Scientist: The target is the tRNA threonylcarbamoyladenosine biosynthesis protein TsaE, from the unclassified Parcubacteria group.

Its sequence is: MAQNNINSLDDLRLFAKDFCAQLKPGTVVALVGPLGAGKTTLVQMIALELGITARVTSPTFALVKEYEVPNKARKISRMYHIDLYRLDRIDDDLGFEEYFADIDSVVFVEWAEKAKHILPASAVWLEILVKNNSKNGVRSRFFGNKKNDS

The starting minibinder is: MPPAAPVTLRQALRVERFLSRRLRRERREGAPPDYFHVFIVEPDPSGDLRRSRFGIKVSGAPSPEEIVDLLRENFPEFSFVLERDGAIYIRAR

Modelled complex:
Amino acid sequence: MAQNNINSLDDLRLFAKDFCAQLKPGTVVALVGPLGAGKTTLVQMIALELGITARVTSPTFALVKEYEVPNKARKISRMYHIDLYRLDRIDDDLGFEEYFADIDSVVFVEWAEKAKHILPASAVWLEILVKNNSKNGVRSRFFGNKKNDS
Amino acid sequence: MPPAAPVTLRQALRVERFLSRRLRRERREGAPPDYFHVFIVEPDPSGDLRRSRFGIKVSGAPSPEEIVDLLRENFPEFSFVLERDGAIYIRAR
Repeated sequence: MAQNNINSLDDLRLFAKDFCAQLKPGTVVALVGPLGAGKTTLVQMIALELGITARVTSPTFALVKEYEVPNKARKISRMYHIDLYRLDRIDDDLGFEEYFADIDSVVFVEWAEKAKHILPASAVWLEILVKNNSKNGVRSRFFGNKKNDS
Repeated sequence: MPPAAPVTLRQALRVERFLSRRLRRERREGAPPDYFHVFIVEPDPSGDLRRSRFGIKVSGAPSPEEIVDLLRENFPEFSFVLERDGAIYIRAR
């Protein structure tokens, strides 16, 4: 699993640009990490790379947000942003399957570990590990694909 | 005085996807992209979605009143309550 050290917003932008360049229509991206780790910021940066003009905010209270992607962006027509933070019980029959099956979209799911059982096996898992450097208070982040931990 | 019972998350998501498809088809070429929300307005403290309330807030679309009319025509099994902030809550009849 490749590890990407993110120590600045510029590092995160580069990661987002590279990640977005590899996105394919129909991809479901599962984001795992503690509160404040940068999951929503990453989605914001990817949305900008896709050409989304609407302001991307955390969907925590909105559960699902849908954004249209302009025609010139990588044959992806829609972005869905789902945040499971406030859900303590994830039943099998919630109704998310139609979002995951939308072949013209990309789906970002925050707090996806709560709902492993409803995500497609093909989902791309990104884990954000946060490490505080107590000497100077700088937070380091590590982004890694954990696809084999499904 | 009590409001109608909440709908399930699946029912709320079905309404959201209908609205998304309908408004997307009617969007004029070159307009700014629309986006839609499915709200959990008051999640139950236990996290039990059967007891939570759901609504939709739409940005960049026709007026909330026009959306309510459209939803009432297409989902007679639900009632729709438009709140002051433009959110439309979905309730069972």

Every structure and outcome here is a computed prediction, with no experiment to confirm it.

What happens with F39->D + R50->L in the binder?

Colleague: Binder F39, on the first strand, only grazes target F61 and A62, and loop residue R50 has no lasting contact. The modelled interface deteriorates, so the starting design stays. D39 grazes the same residues, but the binder shifts and its R24 leaves target R78. A carboxylate may be unwelcome beside those nonpolar side chains, though neither replacement is tested alone.

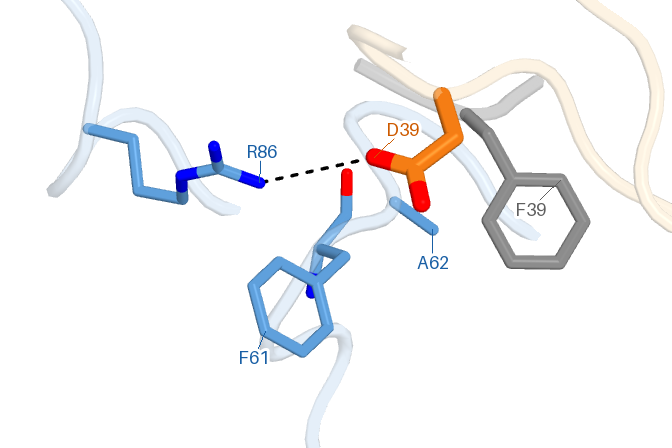
Binder F39->D near target F61, A62 and R86, with the old side chain gray, the new one orange and target residues blue. Throughout, dashed lines are the polar contacts of just the one model drawn; the description keeps to bonds found in a majority of the models.

Scientist: What about D34->Y + F39->L?

Colleague: Binder D34 sits in a loop without a steady partner, and F39 has only that glancing contact. Predicted affinity rises sharply, making this the best design so far. Y34 lies against target E68 and hydrogen-bonds with it, including backbone to backbone, while L39 settles on target A62. Binder Y35 and H37 also gain contacts with target R55 and V56, respectively. The pair probably secures both ends of the strand, and the credit cannot be divided.

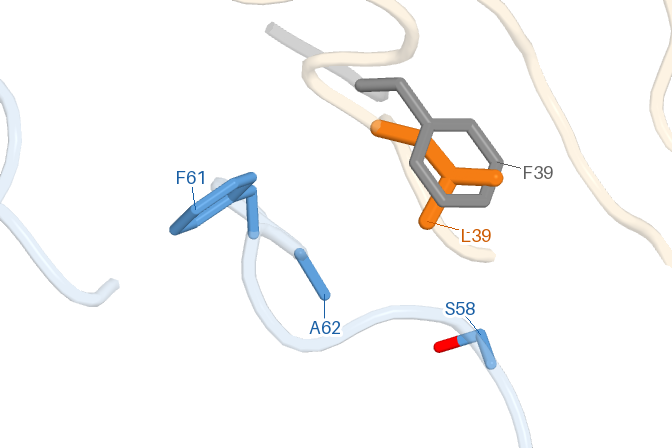
Binder F39->L beside target S58, F61 and A62.

Scientist: Building on that, how does E16->K + V38->L do?

Colleague: Binder E16, on the first helix, sits near the like charge of target E66, and both touches and hydrogen-bonds to target Y99. Binder V38 pairs its backbone with target L63 and V64 and rests against V64. The variant is predicted to be neutral and is not kept. K16 forms a salt bridge with E66, but L38 loses the packing against V64, and binder R17 and R27 lose contacts too. Gains and losses may cancel.

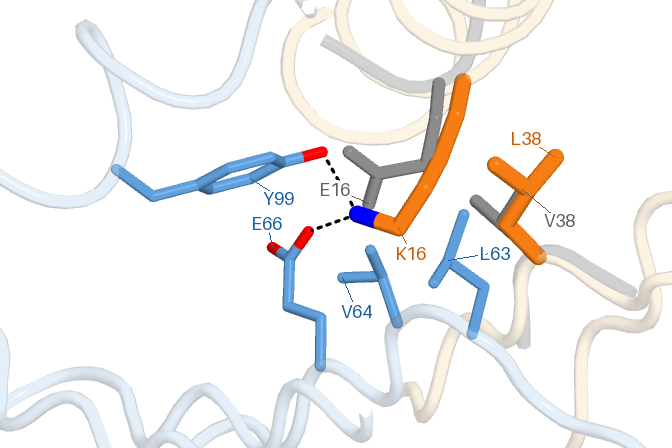
Binder V38->L + E16->K with target L63, V64, E66 and Y99.

Scientist: And P43->H?

Colleague: This binder loop proline leans on target F61. Predicted affinity is essentially unchanged, so proline stays. The histidine only brushes target R86, and a few contacts elsewhere disappear, suggesting that the proline's contact with F61 is dispensable.

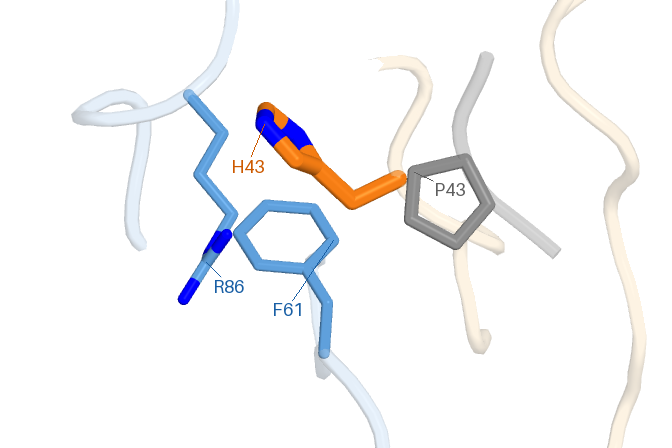
Binder P43->H with target F61 and R86.

Scientist: What does L13->A + L49->F do?

Colleague: Binder L13 reaches from the helix to target G95, F96 and Y99, while loop residue L49 touches target L87. The pair is predicted to destabilize the complex severely and is dropped. No reliable binding arrangement emerges. Alanine would plausibly leave a gap in a hydrophobic patch, although the bulkier phenylalanine could also be responsible.

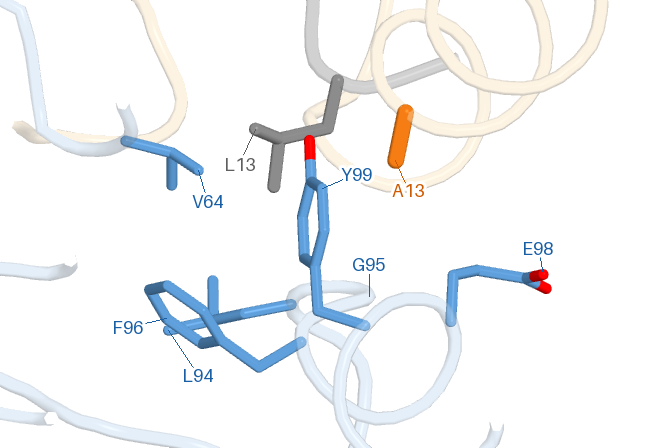
Binder L13->A among target V64, L94, G95, F96, E98 and Y99.

Scientist: How about L9->K + R24->E?

Colleague: Both lie on the binder's first helix. L9 nestles among target L63, L94 and F96, and R24 forms a salt bridge with target E66 while lying against target R78. Predicted affinity falls steeply, and neither replacement is kept. The binder cannot be placed with confidence. Burying a lysine could be costly, as could putting an acid near E66.

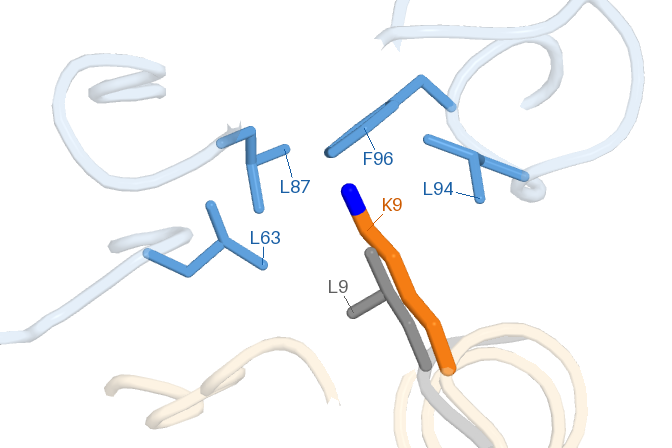
Binder L9->K, overlaid on the earlier design's pose, with target L63, L87, L94 and F96.

Scientist: What about F36->I alone?

Colleague: Binder F36, in the first strand, pairs its backbone with target E66 and also lies against it. The modelled interface improves, and I36 joins the best design so far. It keeps both contacts, while binder P33 now meets target E68 and binder Y34 gains packing and a hydrogen bond with E66. The binder does give up the R24 salt bridge and a Y35 hydrogen bond. Beta-branched isoleucine favors strands, which may help seat the neighboring loop.

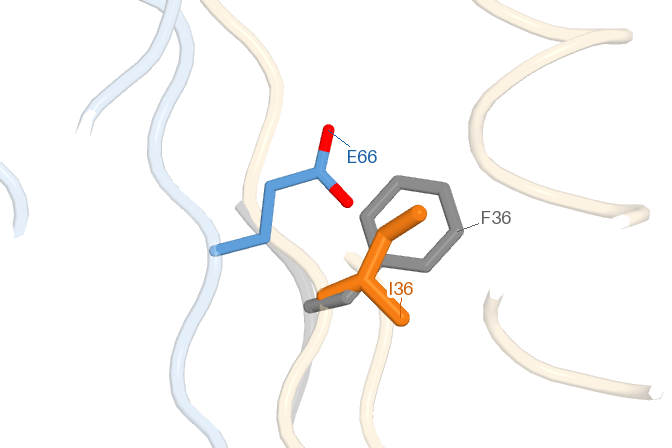
Binder F36->I beside target E66.

Scientist: From there, what comes of R24->D + I36->K?

Colleague: Binder R24 now just rests on target R78, despite their like charges, and I36 pairs with target E66. The variant is predicted to be strongly deleterious and is set aside. Both new charges look complementary to the target, yet no dependable arrangement results, so there are no contacts to explain it.

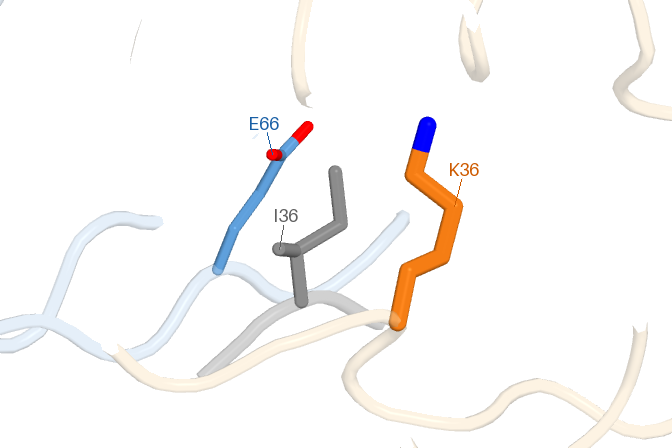
Binder I36->K next to target E66.

Scientist: And I36->Y?

Colleague: Here the binder's isoleucine against target E66 is the only residue changed. The modelled interface deteriorates badly, so I36 stays. Tyrosine loses the backbone hydrogen bond and merely skims target A54, E66 and Y67. Binder R17 loses its salt bridge to E66, and binder P33 leaves target E68 and P70. Since phenylalanine keeps the pairing, the added hydroxyl may be what this site cannot accommodate.

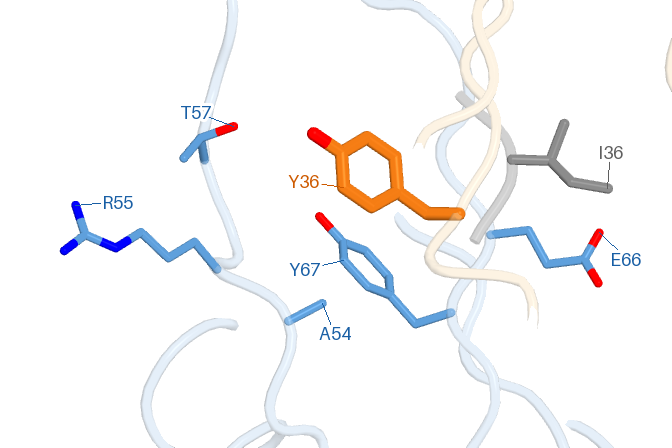
Binder I36->Y with target A54, R55, T57, E66 and Y67.

Scientist: What is predicted for L9->R + R27->V?

Colleague: Binder L9 occupies the patch of target L63, L94 and F96, and loop residue R27 lies along target E68 in a salt bridge. Predicted affinity falls, and the variant is not carried forward. R9 reaches target D91 and the backbone of D93 and L94 but loses F96. V27 still touches E68, without the charge pairing. The new polar bonds apparently do not repay those losses.

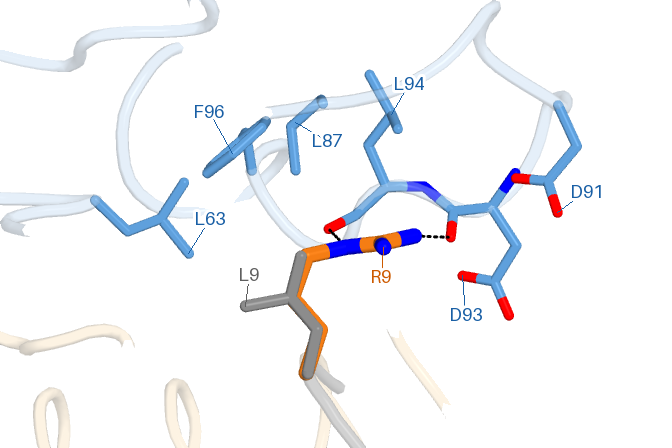
Binder L9->R with target L63, L87, D91, D93, L94 and F96.

Scientist: How does I36->K + G47->Y fare?

Colleague: Binder I36 pairs with and covers target E66, while loop residue G47 lightly touches target R86 and D88. This is predicted to destabilize the complex greatly, and both original residues stay. K36 keeps the backbone bond and adds a salt bridge to E66, but loses the packing, and Y47 finds no steady partner. Binder L9, L13 and R17 each lose a contact. A salt bridge may be a poor substitute for nonpolar packing here, though Y47 could share the blame.

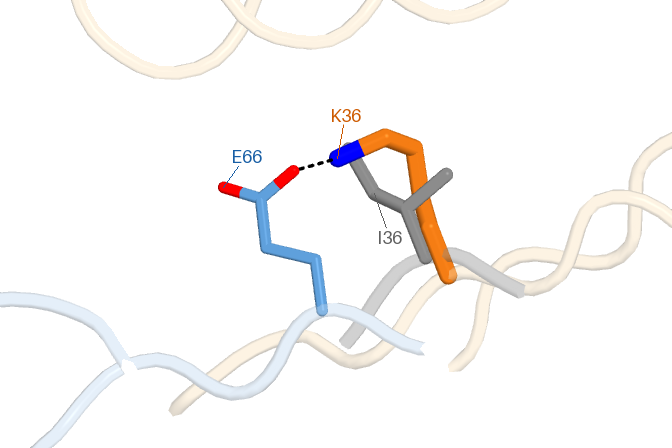
Binder I36->K and target E66.

Scientist: What about R17->E + P33->A?

Colleague: Binder R17, on the helix, forms a salt bridge with target E66, hydrogen-bonds to target Y80 and rests on target Y99. Binder P33 sits against target E68 and P70. Predicted affinity falls a long way, and the pair is discarded. With no trustworthy placement, the reason is an inference: glutamate could repel E66, and alanine offers less surface than the proline ring.

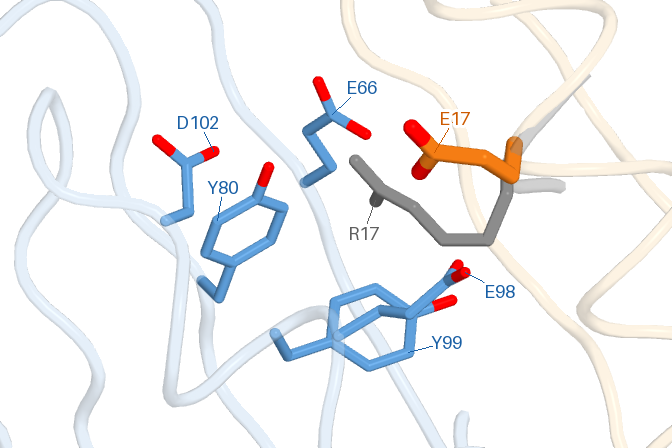
Binder R17->E, overlaid on the earlier design's pose, with target E66, Y80, E98, Y99 and D102.

Scientist: And R24->W on its own?

Colleague: Binder R24 lies against the similarly charged target R78. The replacement is predicted to be highly deleterious, so arginine stays. Tryptophan rests on target E68 instead, and binder R17 loses its salt bridge to target E66. Together with the two acidic variants, this suggests that arginine suits the wider surroundings, which include those glutamates, despite its positive neighbor.

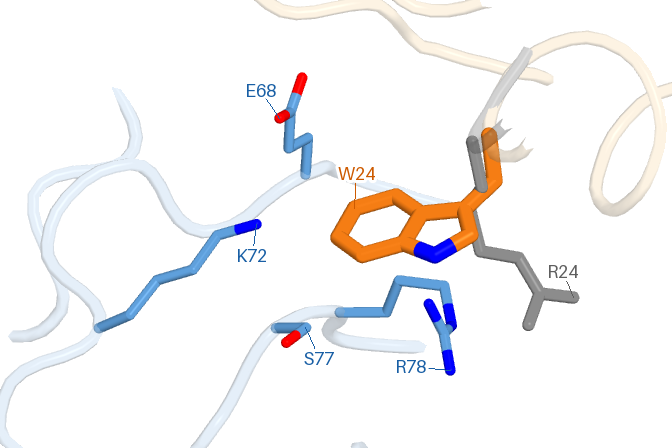
Binder R24->W with target E68, K72, S77 and R78.

Scientist: What does P33->E do?

Colleague: The binder's proline contacts target E68 and P70 just ahead of the first strand. The replacement is predicted to destabilize the complex drastically and is not kept. No convincing bound arrangement remains. Glutamate probably repels E68, and the loop may also miss proline's rigidity.

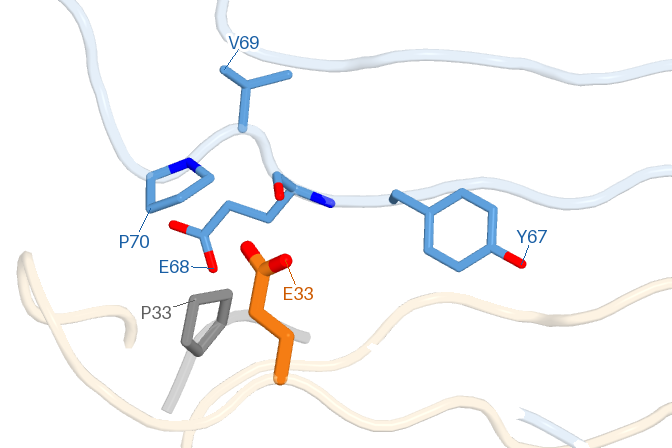
Binder P33->E, overlaid on the earlier design's pose, with target Y67, E68, V69 and P70.

Scientist: How about Y35->Q + I40->L?

Colleague: Both are in the binder's first strand. Y35 lies against target A54, V56 and Y67, while I40 pairs its backbone with target F61 and touches target L63. The variant is predicted to be beneficial and becomes the best design so far. Q35 retains V56 and Y67 and hydrogen-bonds to the backbone of A54. L40 keeps its backbone bond and now rests on F61. Binder R21 gains a salt bridge to target E98, though binder H37 loses target Y67. A closer fit at either position could explain the gain.

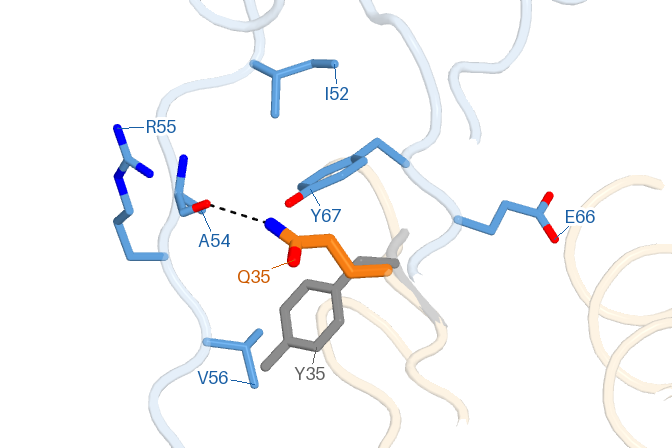
Binder Y35->Q with target I52, A54, R55, V56, E66 and Y67.

Scientist: With those in place, what about P32->A + Y34->V?

Colleague: Binder P32 is a loop residue with no regular contact, whereas Y34 touches and hydrogen-bonds to both target E66 and E68. The modelled interface deteriorates sharply, and the variant is dropped. Neither new residue holds on to the target, binder P33 loses E68, and binder R17 loses its bridge to E66. Removing the tyrosine is the likely cause, but P32 may also help shape the loop.

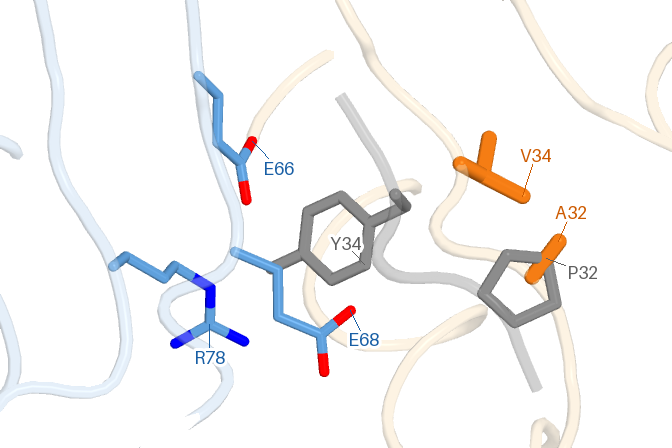
Binder Y34->V + P32->A with target E66, E68 and R78.

Scientist: Which design is best overall?

Colleague: The one carrying D34->Y + Y35->Q + F36->I + F39->L + I40->L, whose predicted affinity is far above that of the start, with a confidently modelled interface.

Its sequence is: MPPAAPVTLRQALRVERFLSRRLRRERREGAPPYQIHVLLVEPDPSGDLRRSRFGIKVSGAPSPEEIVDLLRENFPEFSFVLERDGAIYIRAR

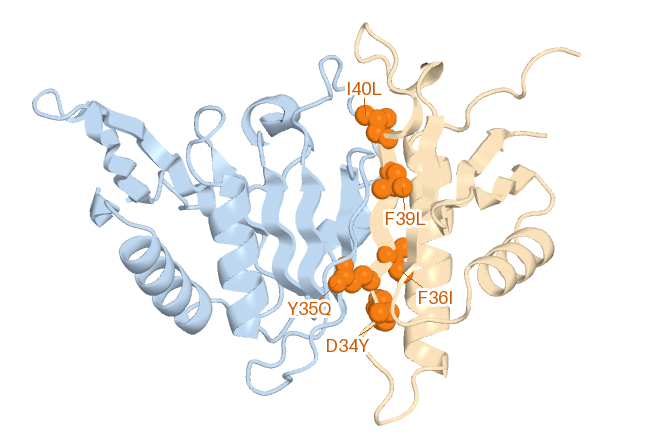
The whole final complex, with the target pale blue, the binder pale orange and side chains that differ from the start as orange spheres.

Scientist: So what does this target want from a binder?

Colleague: The predictions favor a strand and adjoining loop that pair their backbone with the target from F61 to E68, through binder positions 34, 36, 38 and 40. Isoleucine is the best residue tried at 36. Proline at 33 and tyrosine at 34 cover target E68, while glutamine at 35 and leucines at 39 and 40 belong to favorable pairs of replacements.

On the binder's helix, they favor leucines at 9 and 13 against the hydrophobic patch of target L63, L94, F96 and Y99. Arginines at binder positions 10, 17, 21 and 27 meet the target's acidic D93, E97, E66, E98 and E68, and arginine is also preferred at 24.

They argue against glutamate at binder position 33, tyrosine at 36 and tryptophan at 24. Less certainly, because the replacements come in pairs, they disfavor a positive charge at 9 or 36, acids at 17, 24 or 39, and smaller side chains at 13 or 34. In these models, a new salt bridge is no guarantee of improvement when it costs existing packing.